The surface that this nanobody covers runs along a short, charged helix, through the loop that follows it and onto a strand, with a second loop at one edge. It belongs to a bacterial xylulose-5-phosphate/fructose-6-phosphate phosphoketolase. All structures and changes in binding described here come from computation, and none has been measured experimentally.

Target sequence: MAREGYKVIDWASNDHGQEPDVVFAAAGTEPNLEALAGISILHKAFPDIKIRFINVVDILKLRSPKVDPRGLSDEEFNKLFTTDKPVIFGFHGYEDMIRDLFFNRANHNVYVHGYRENGDITTPFDMRVLSEMDRFHIAKDAAQAVLGDKAAEFAKEMDDKVAYHTAYIRENGDDIPEVQNWQWENIN

Starting nanobody: QVQLQESGGGLVEAGGSLRLSCLGSGLTDSLDSVGWFRQAPGKEREFVASIRLSNGITNYADSVKGRFTISRDNAKNTVYLQMSSLKPEDTAVYYCAGMYKRRGAVWGQGTQVTVSS

In silico complex, binder last:
């Protein structure tokens, strides 16, 4: 929501008011889409993982009150992002802003997925893959952060999906059908 | 892989001083910052202090401001926590953590600090 600069998305979260096992946060249209898709992938593979998803409308409002008086207290920030659980944060801007956001906070277990300039002209989904902010990379990060070695087969599957996408674009000049046809399914 | 080793913990009287060291090895250029955290028995781990490796900017928890100083010796690849005016409530296991630029954090094993009254 615009007033708080963020909203926990209940229909894409399954933590039911408990402390989650992983937090997904996304700022921007494409990062939110990829986070939703990554959550769906993660949940299908590991239905017991408790997920919180946060749409970040204004990242600057999440800053420490030391930087912005309207920012979140440490207490509020910690309730939202926890003190130690993995946070998978996608952002349509540069990664430094996400790192600065968490520098003064208790939780340092953050996986930053921001825009990287690469100079290439390619498909819309491939632009996300090149910045490693796509659904496959963020689902892989989440699974590995929560499950460690138990996520090894899943991590390989995500790598295979990325490799297939790269080959598909080279052959077809378009994003893979899985991405183009993707639809949200309820996880709670 | 980054590895972190804490040292310098021990028993100290209230009002005393102690310096903790965090020695880094491995791919330490992959870290954005190093911080100190502590956990007392039966309590959650809490933030104490951190330092940004690129520019030396520091941050402190309110409970330790003015008493603790975090610093880095680049030549020794070591981050220090100088603790002074120690209180019994500072008793905890102190952990050094390195925050990766992209991929979470790495933790040391911890060092016990006990402040007697």
């Amino acid at each position: 929501m615009a007033r708080e600069g963020y909203k926990v998305i209940d229909w894409a979260s399954n933590d039911h008011g408990q402390e989650p096992d992983v937090v997904f946060a996304a700022a921007g249209t494409e990062p939110n889409l990829e986070a939703l898709a990554g959550i769906s992938i993660l949940h299908k593979a590991f239905p017991d993982i408790k997920i919180r998803f946060i749409n970040v409308v204004d990242i600057l409002k999440l800053r420490s009150p030391k930087v912005d008086p309207r920012g979140l207290s440490d207490e509020e920030f910690n309730k939202l992002f926890t003190t130690d659980k993995p946070v998978i944060f996608g952002f349509h801007g540069y990664e430094d802003m996400i790192r600065d956001l968490f520098f003064n906070r208790a939780n340092h277990n953050v996986y930053v997925h921001g825009y990287r300039e690469n100079g290439d002209i390619t498909t819309p989904f491939d632009m996300r893959v090149l910045s490693e902010m796509d659904r496959f990379h963020i689902a892989k990060d989440a699974a590995q952060a929560v499950l460690g070695d138990k996520a090894a087969e899943f991590a390989k599957e995500m790598d295979d999906k990325v490799a297939y996408h790269t080959a598909y674009i080279r052959e077809n000049g378009d994003d893979i059908p899985e991405v183009q046809n993707w639809q949200w399914e309820n996880i709670n | 892989q980054v590895q972190l080793q804490e040292s310098g913990g021990g028993l100290v009287e209230a009002g005393g001083s102690l310096r903790l060291s965090c020695l880094g090895s491995g791919l330490t250029d992959s870290l954005d910052s190093v911080g100190w955290f502590r956990q007392a028995p039966g309590k959650e781990r809490e933030f104490v202090a951190s330092i940004r490796l690129s520019n030396g900017i520091t941050n402190y928890a309110d409970s330790v401001k003015g008493r603790f100083t975090i610093s880095r010796d680049n030549a020794k690849n070591t981050v220090y926590l100088q603790m002074s005016s120690l209180k019994p409530e500072d008793t905890a296991v102190y952990y050094c953590a390195g925050m990766y630029k992209r991929r979470g954090a790495v933790w040391g094993q911890g060092t016990q600090v006990t402040v007697s009254s």

Residues are numbered sequentially along each chain, without an antibody numbering scheme. Every swap is in the nanobody, and each variant is compared with the template, the best design so far.

The first variant is D32Y/N59W. Asp32 in CDR1 rests against target Arg99, while Asn59 in CDR2 hydrogen-bonds to target Lys66 and Asn104. The pair is predicted to strengthen binding greatly and becomes the template. Tyr32 keeps the Arg99 contact and adds a hydrogen bond to target Asp100, and Trp59 spreads across target Lys66, Val67, Phe103 and Asn104. Framework Asp62 also gains a salt bridge to target Lys66. Both rings probably bury more surface, and removing Asp32 may ease repulsion from the acidic helix, but their contributions cannot be separated.

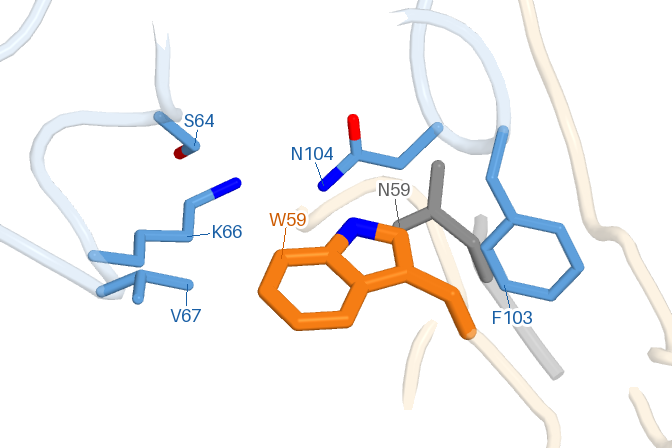
N59W is shown with the old side chain in gray, the new one in orange and target residues, including Lys66, Val67 and Asn104, in blue. Only one of the repeated predictions is pictured each time, with dashes for its possible hydrogen bonds; some don't hold up in repeat predictions, and the text doesn't count them.

S50Q changes a CDR2 serine that touches target Phe103 and hydrogen-bonds to its backbone. Predicted binding weakens sharply, and the nanobody can no longer be placed with confidence. Glutamine's long, polar side chain probably fits poorly this close to the target.

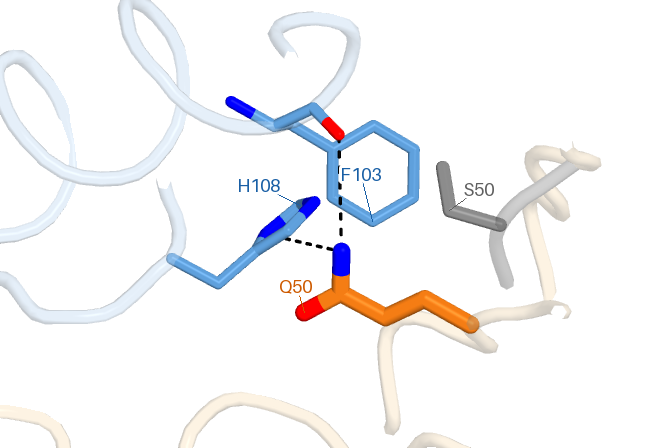
S50Q is shown with target Phe103 and His108.

S33G/I57V/W59N/Y100H touches all three CDRs. Ser33 lies against target Phe103, Ile57 grazes it, Trp59 covers the patch around target Lys66, and Tyr100 has no steady partner. The variant is predicted to weaken binding. Gly33 and Asn59 only brush the target, as do Val57 and His100, and Ser50 loses its hydrogen bond. Giving up the tryptophan's broad surface is a plausible cause, though it is not tested alone.

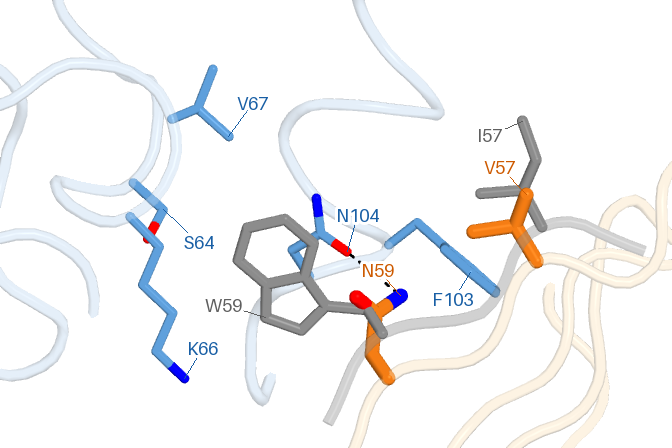
W59N and I57V are shown with target Lys66, Val67, Phe103 and Asn104.

In I51L/G104L, the CDR2 isoleucine being replaced scarcely reaches target Phe103, whereas Gly104 in CDR3 forms a backbone-to-backbone hydrogen bond with target Val110. A large loss of binding is predicted, with no reliable pose. Such pairing brings two main chains close together and may leave no room for leucine, although I51L could also contribute.

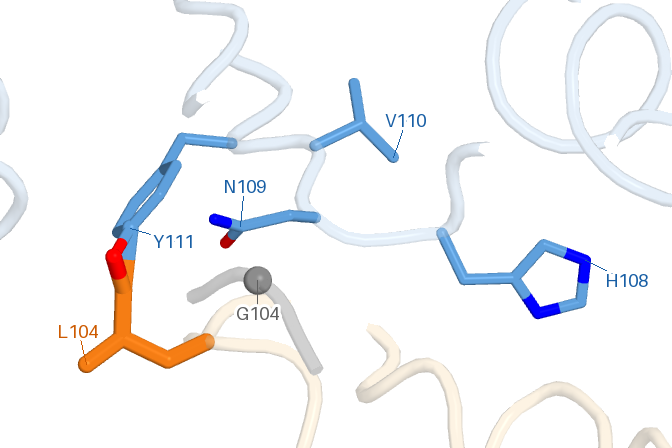
G104L is shown beside target His108 through Tyr111.

R52N/G104I changes the same glycine along with CDR2 Arg52, which forms a salt bridge with target Asp100 and leans on target Phe103. This too is predicted to weaken binding severely, and the docking is uncertain. Asparagine lacks arginine's charge and reach, and branched isoleucine may obstruct the backbone pairing. Either could be enough.

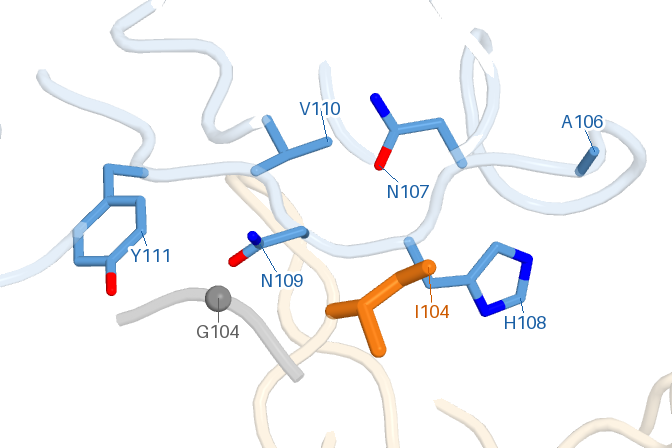
G104I, laid onto the template's pose, is shown with target Ala106 through Tyr111.

R103G removes a CDR3 side chain that packs against target Tyr111. The swap is predicted to strengthen binding and is carried forward. Gly103 barely meets target Val110 and Tyr111, and neighboring Arg102 loses its salt bridge to target Glu95 and its backbone pairing with target Val112, while Tyr32 gains contact with target Asp96. These contacts do not readily explain the gain; glycine may let the loop settle with less strain.

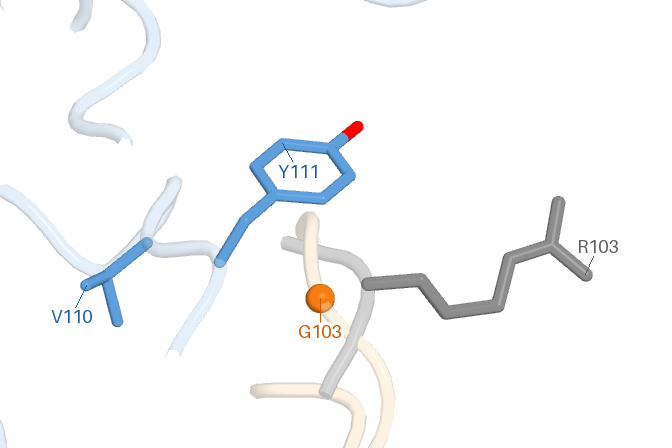
R103G is shown with target Val110 and Tyr111.

Y32V/R52F/G103F/G104L replaces Tyr32 and Arg52, both bonded to target Asp100, and the two glycines beside the target strand. Binding is predicted to fall steeply, and no convincing complex emerges. Valine and phenylalanine cannot supply the polar bonds to the aspartate, and the added bulk in CDR3 may compound the loss.

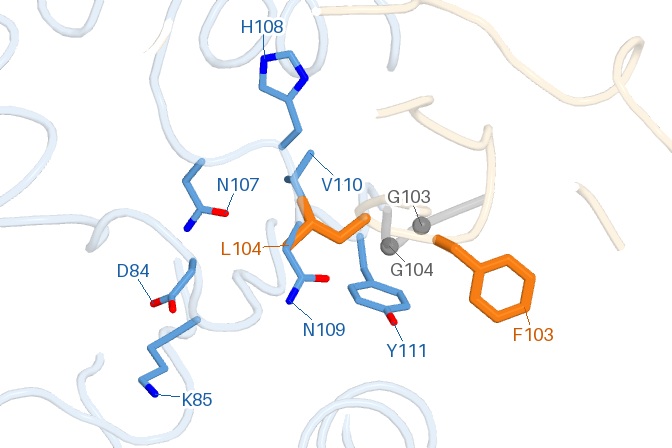
G103F and G104L, laid onto the template's pose, are shown with target Asp84, Lys85 and Asn107 through Tyr111.

Y32F/S33Y/R52S/G103M alters the same Asp100 partners, together with Ser33 on target Phe103 and the lightly touching Gly103. The model predicts much weaker binding and finds no dependable pose. Although Gly104 is intact, Phe32 lacks the hydroxyl and Ser52 the charge that suit the aspartate. Tyrosine may also crowd position 33.

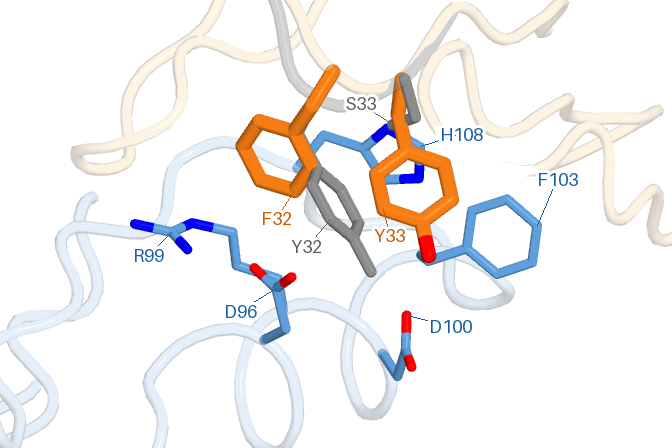
S33Y and Y32F, laid onto the template's pose, are shown with target Asp96, Arg99, Asp100, Phe103 and His108.

Y32H/S50Y/R52W/T58M leaves CDR3 alone. It replaces Tyr32 and Arg52 on the target helix, Ser50 at the backbone of target Phe103, and Thr58, which just reaches that residue. Predicted binding again drops heavily, with the pose unresolved. Large rings at positions 50 and 52 may compete for space around the phenylalanine, and the salt bridge is no longer possible.

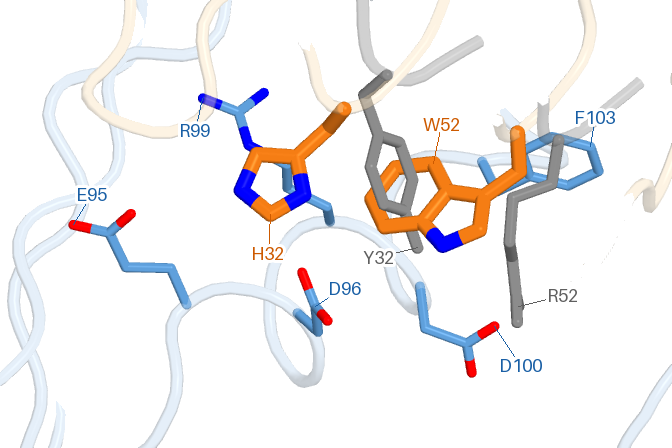
Y32H and R52W are shown with target Glu95, Asp96, Arg99, Asp100 and Phe103.

S30I changes a CDR1 serine with no steady target contact. It is predicted to leave binding about the same, so the template stays. Ile30 finds no partner either, which probably explains the indifference.

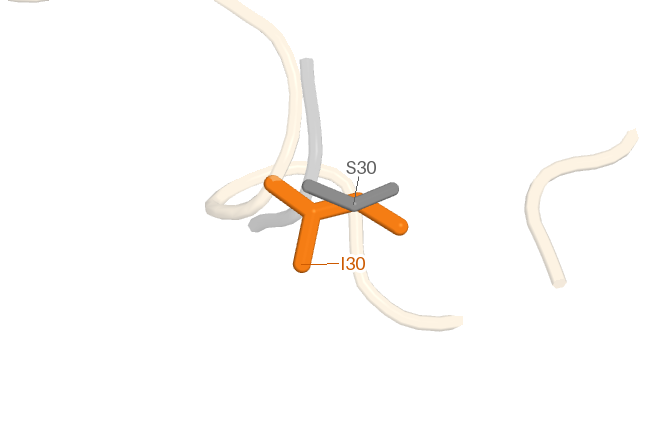
S30I is shown with no target residue near enough to draw.

In Y32K/S33T/G103R/A105V, the outgoing Tyr32 and Ser33 contact the target helix, Gly103 skims the strand, and CDR3 Ala105 sits against target His108. The set is predicted to weaken binding greatly and gives no trustworthy pose. Restoring Arg103 reverses a favorable swap, but earlier designs docked with it. Losing the tyrosine ring, or adding branched side chains in close quarters, probably contributes as well.

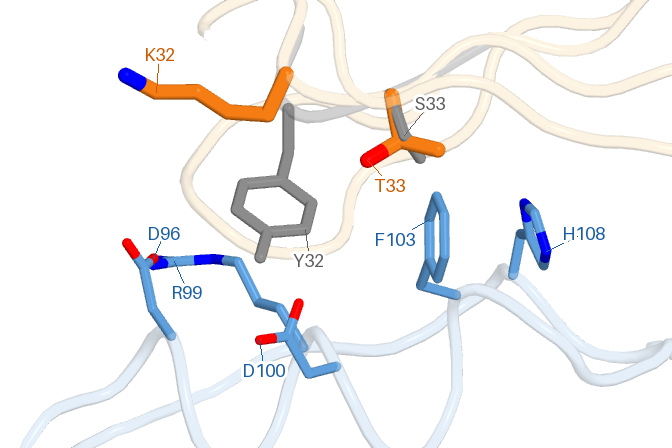
Y32K and S33T, laid onto the template's pose, are shown with target Asp96, Arg99, Asp100, Phe103 and His108.

S33T/R52N/W59Y/G104P changes Ser33 on target Phe103, Arg52 at target Asp100, Trp59 on the Lys66 patch and Gly104 at target Val110. Much weaker binding is predicted. The nanobody shifts, so that Thr33 and Asn52 hydrogen-bond to target Asp100 and Tyr59 packs against it, while Tyr32 loses its bond there. Pro104, which has no amide hydrogen to donate, makes only glancing contact. The new bonds apparently cannot replace the original arrangement.

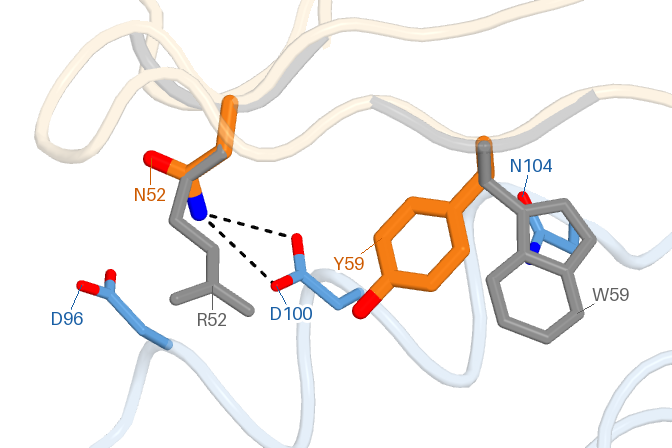
W59Y and R52N are shown with target Asp96, Asp100 and Asn104, the template being laid onto the new pose.

S50I/R102K replaces the serine bonded to target Phe103 and a CDR3 arginine close to the like charge of target Arg116. Predicted binding hardly moves, and the pair is not kept. Ile50 packs on target Phe103 and His108, so this position can accept a larger, nonpolar residue. Lys102, still near target Arg116, forms salt bridges with target Glu95 and Glu132 and pairs with the Val112 backbone. Tyr32 loses its hydrogen bond, however, and gains and losses may cancel.

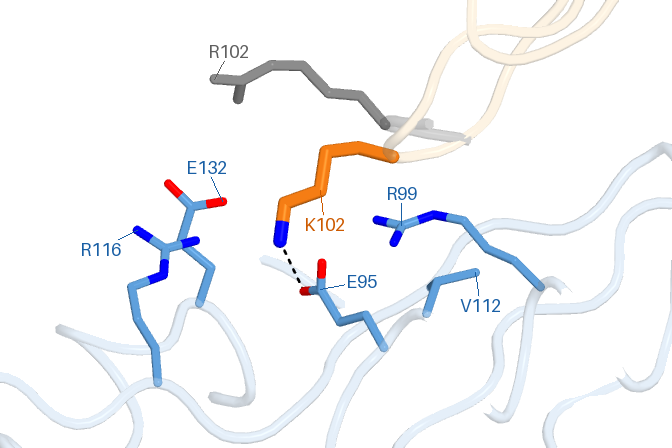
R102K is shown with target Glu95, Arg99, Val112, Arg116 and Glu132.

L31F changes another CDR1 residue that has no lasting contact with the target. No appreciable change in binding is predicted, and the template is retained. The new ring also stays clear of the target, so its extra surface appears to go unused.

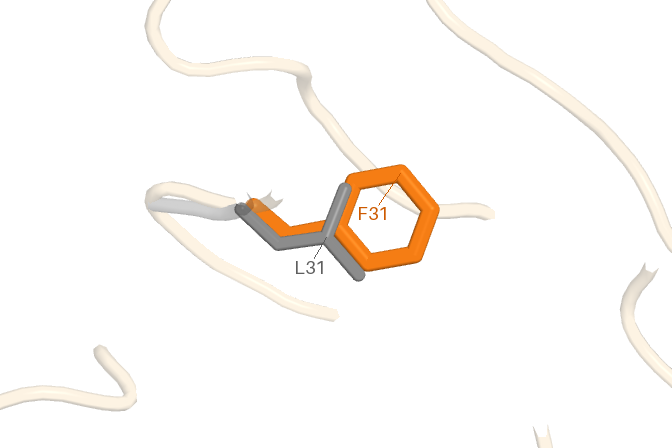
L31F is shown without target residues, since none lies close enough.

S30I/S33N/N55D/Y100H replaces Ser33, which touches target Phe103, and three residues without steady contacts. It is predicted to strengthen binding and becomes the template. Asn33 keeps the Phe103 contact and adds a hydrogen bond to target His108, while Tyr32 now also packs on target Asp100 and Phe103. Ile30, Asp55 and His100 remain off the interface. S33N is thus the likeliest contributor, but no variant isolates it.

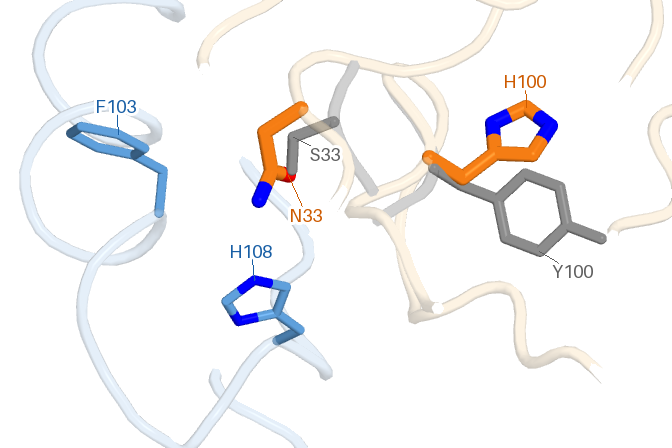
S33N and Y100H are shown with target Phe103 and His108.

I57F/R102N/G103A/G104W changes Ile57 at the fringe of target Phe103, Arg102, now in a salt bridge with target Glu132, and both glycines along the strand. The prediction is a large loss of binding, without a credible pose. Tryptophan probably cannot fit where Gly104 pairs with target Val110, and the lost charge may add to the cost.

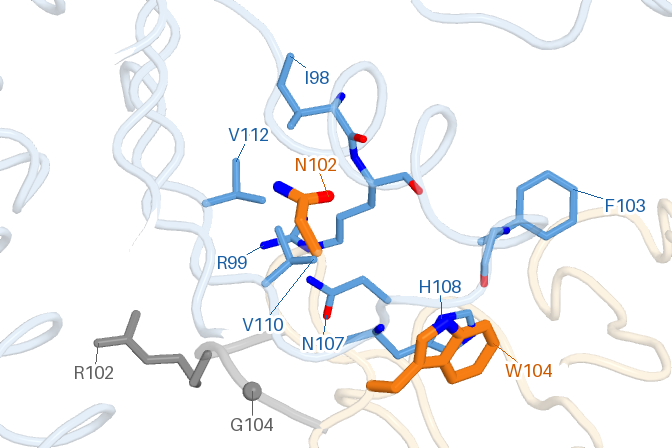
R102N and G104W, laid onto the template's pose, are shown with target residues including Arg99, His108, Val110 and Val112.

R52K exchanges the arginine that contacts target Asp100 and Phe103 for lysine. Binding is predicted to stay much as it is, and the template keeps arginine. Lys52 preserves both the salt bridge and the packing, although Arg102 loses its link to target Glu132. A long, positive side chain seems to be what position 52 needs.

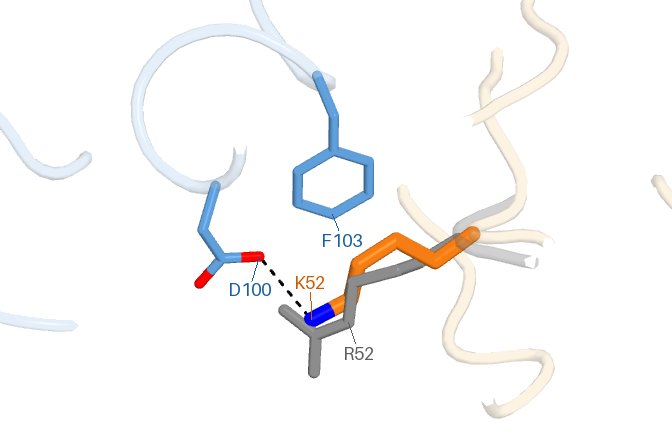
R52K is shown with target Asp100 and Phe103.

S50I/R102Y replaces Ser50, bonded to the backbone of target Phe103, and Arg102, which lies between target Glu132 and Arg116. It is predicted to weaken binding markedly. Ile50 again packs on target Phe103 and His108, but Tyr102 only brushes target Tyr111, and Tyr32 loses packing on the helix. The contrast with S50I/R102K suggests that position 102 prefers a positive charge, though the two variants have different templates.

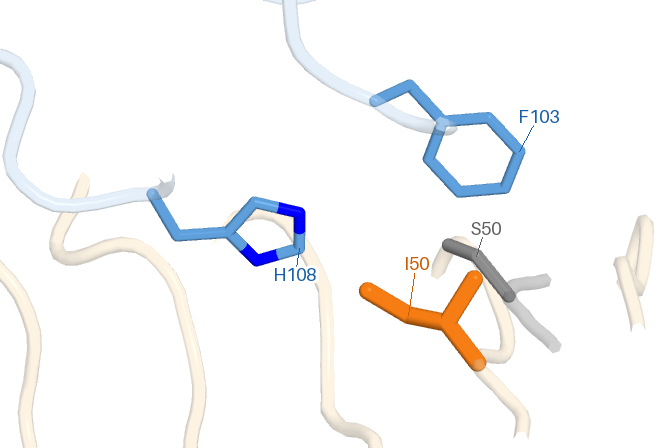
S50I is shown with target Phe103 and His108.

The best design overall carries S30I/D32Y/S33N/N55D/N59W/Y100H/R103G. It has a confidently modelled interface and is predicted to bind far more strongly than the starting nanobody.

Final sequence: QVQLQESGGGLVEAGGSLRLSCLGSGLTDILYNVGWFRQAPGKEREFVASIRLSDGITWYADSVKGRFTISRDNAKNTVYLQMSSLKPEDTAVYYCAGMHKRGGAVWGQGTQVTVSS

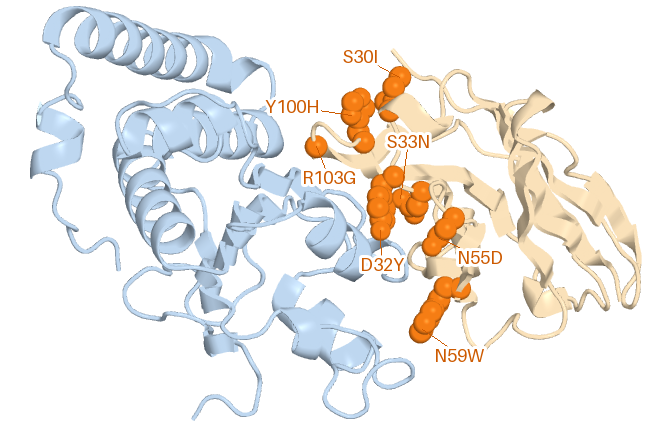
The whole complex is shown with the target in pale blue, the nanobody in pale orange and the side chains that differ from the start as orange spheres.

The predictions favor a binder that surrounds target Phe103 and gives neighboring Asp100 polar partners. On the nanobody, this means tyrosine at 32 for packing and a hydrogen bond, and arginine or lysine at 52 for the salt bridge. Asparagine at 33 reaches target His108, and tryptophan at 59 covers the patch around target Lys66, Val67 and Asn104. Position 50 suits serine and tolerates isoleucine alongside Lys102. In CDR3, Met99 and Ala105 provide packing, glycines at 103 and 104 lie along the target strand, and a positive residue at 102 faces target Glu132.

The predictions disfavor glutamine at 50 and every variant that removes the charge at 52 or 102 or replaces Tyr32 or Gly104, although those swaps are seen only in combinations. Added hydrophobic bulk at 30 or 31 alone offers no predicted benefit. Large side chains appear most useful on the helix face and the adjoining loop patch, while the strand is best approached with bare backbone.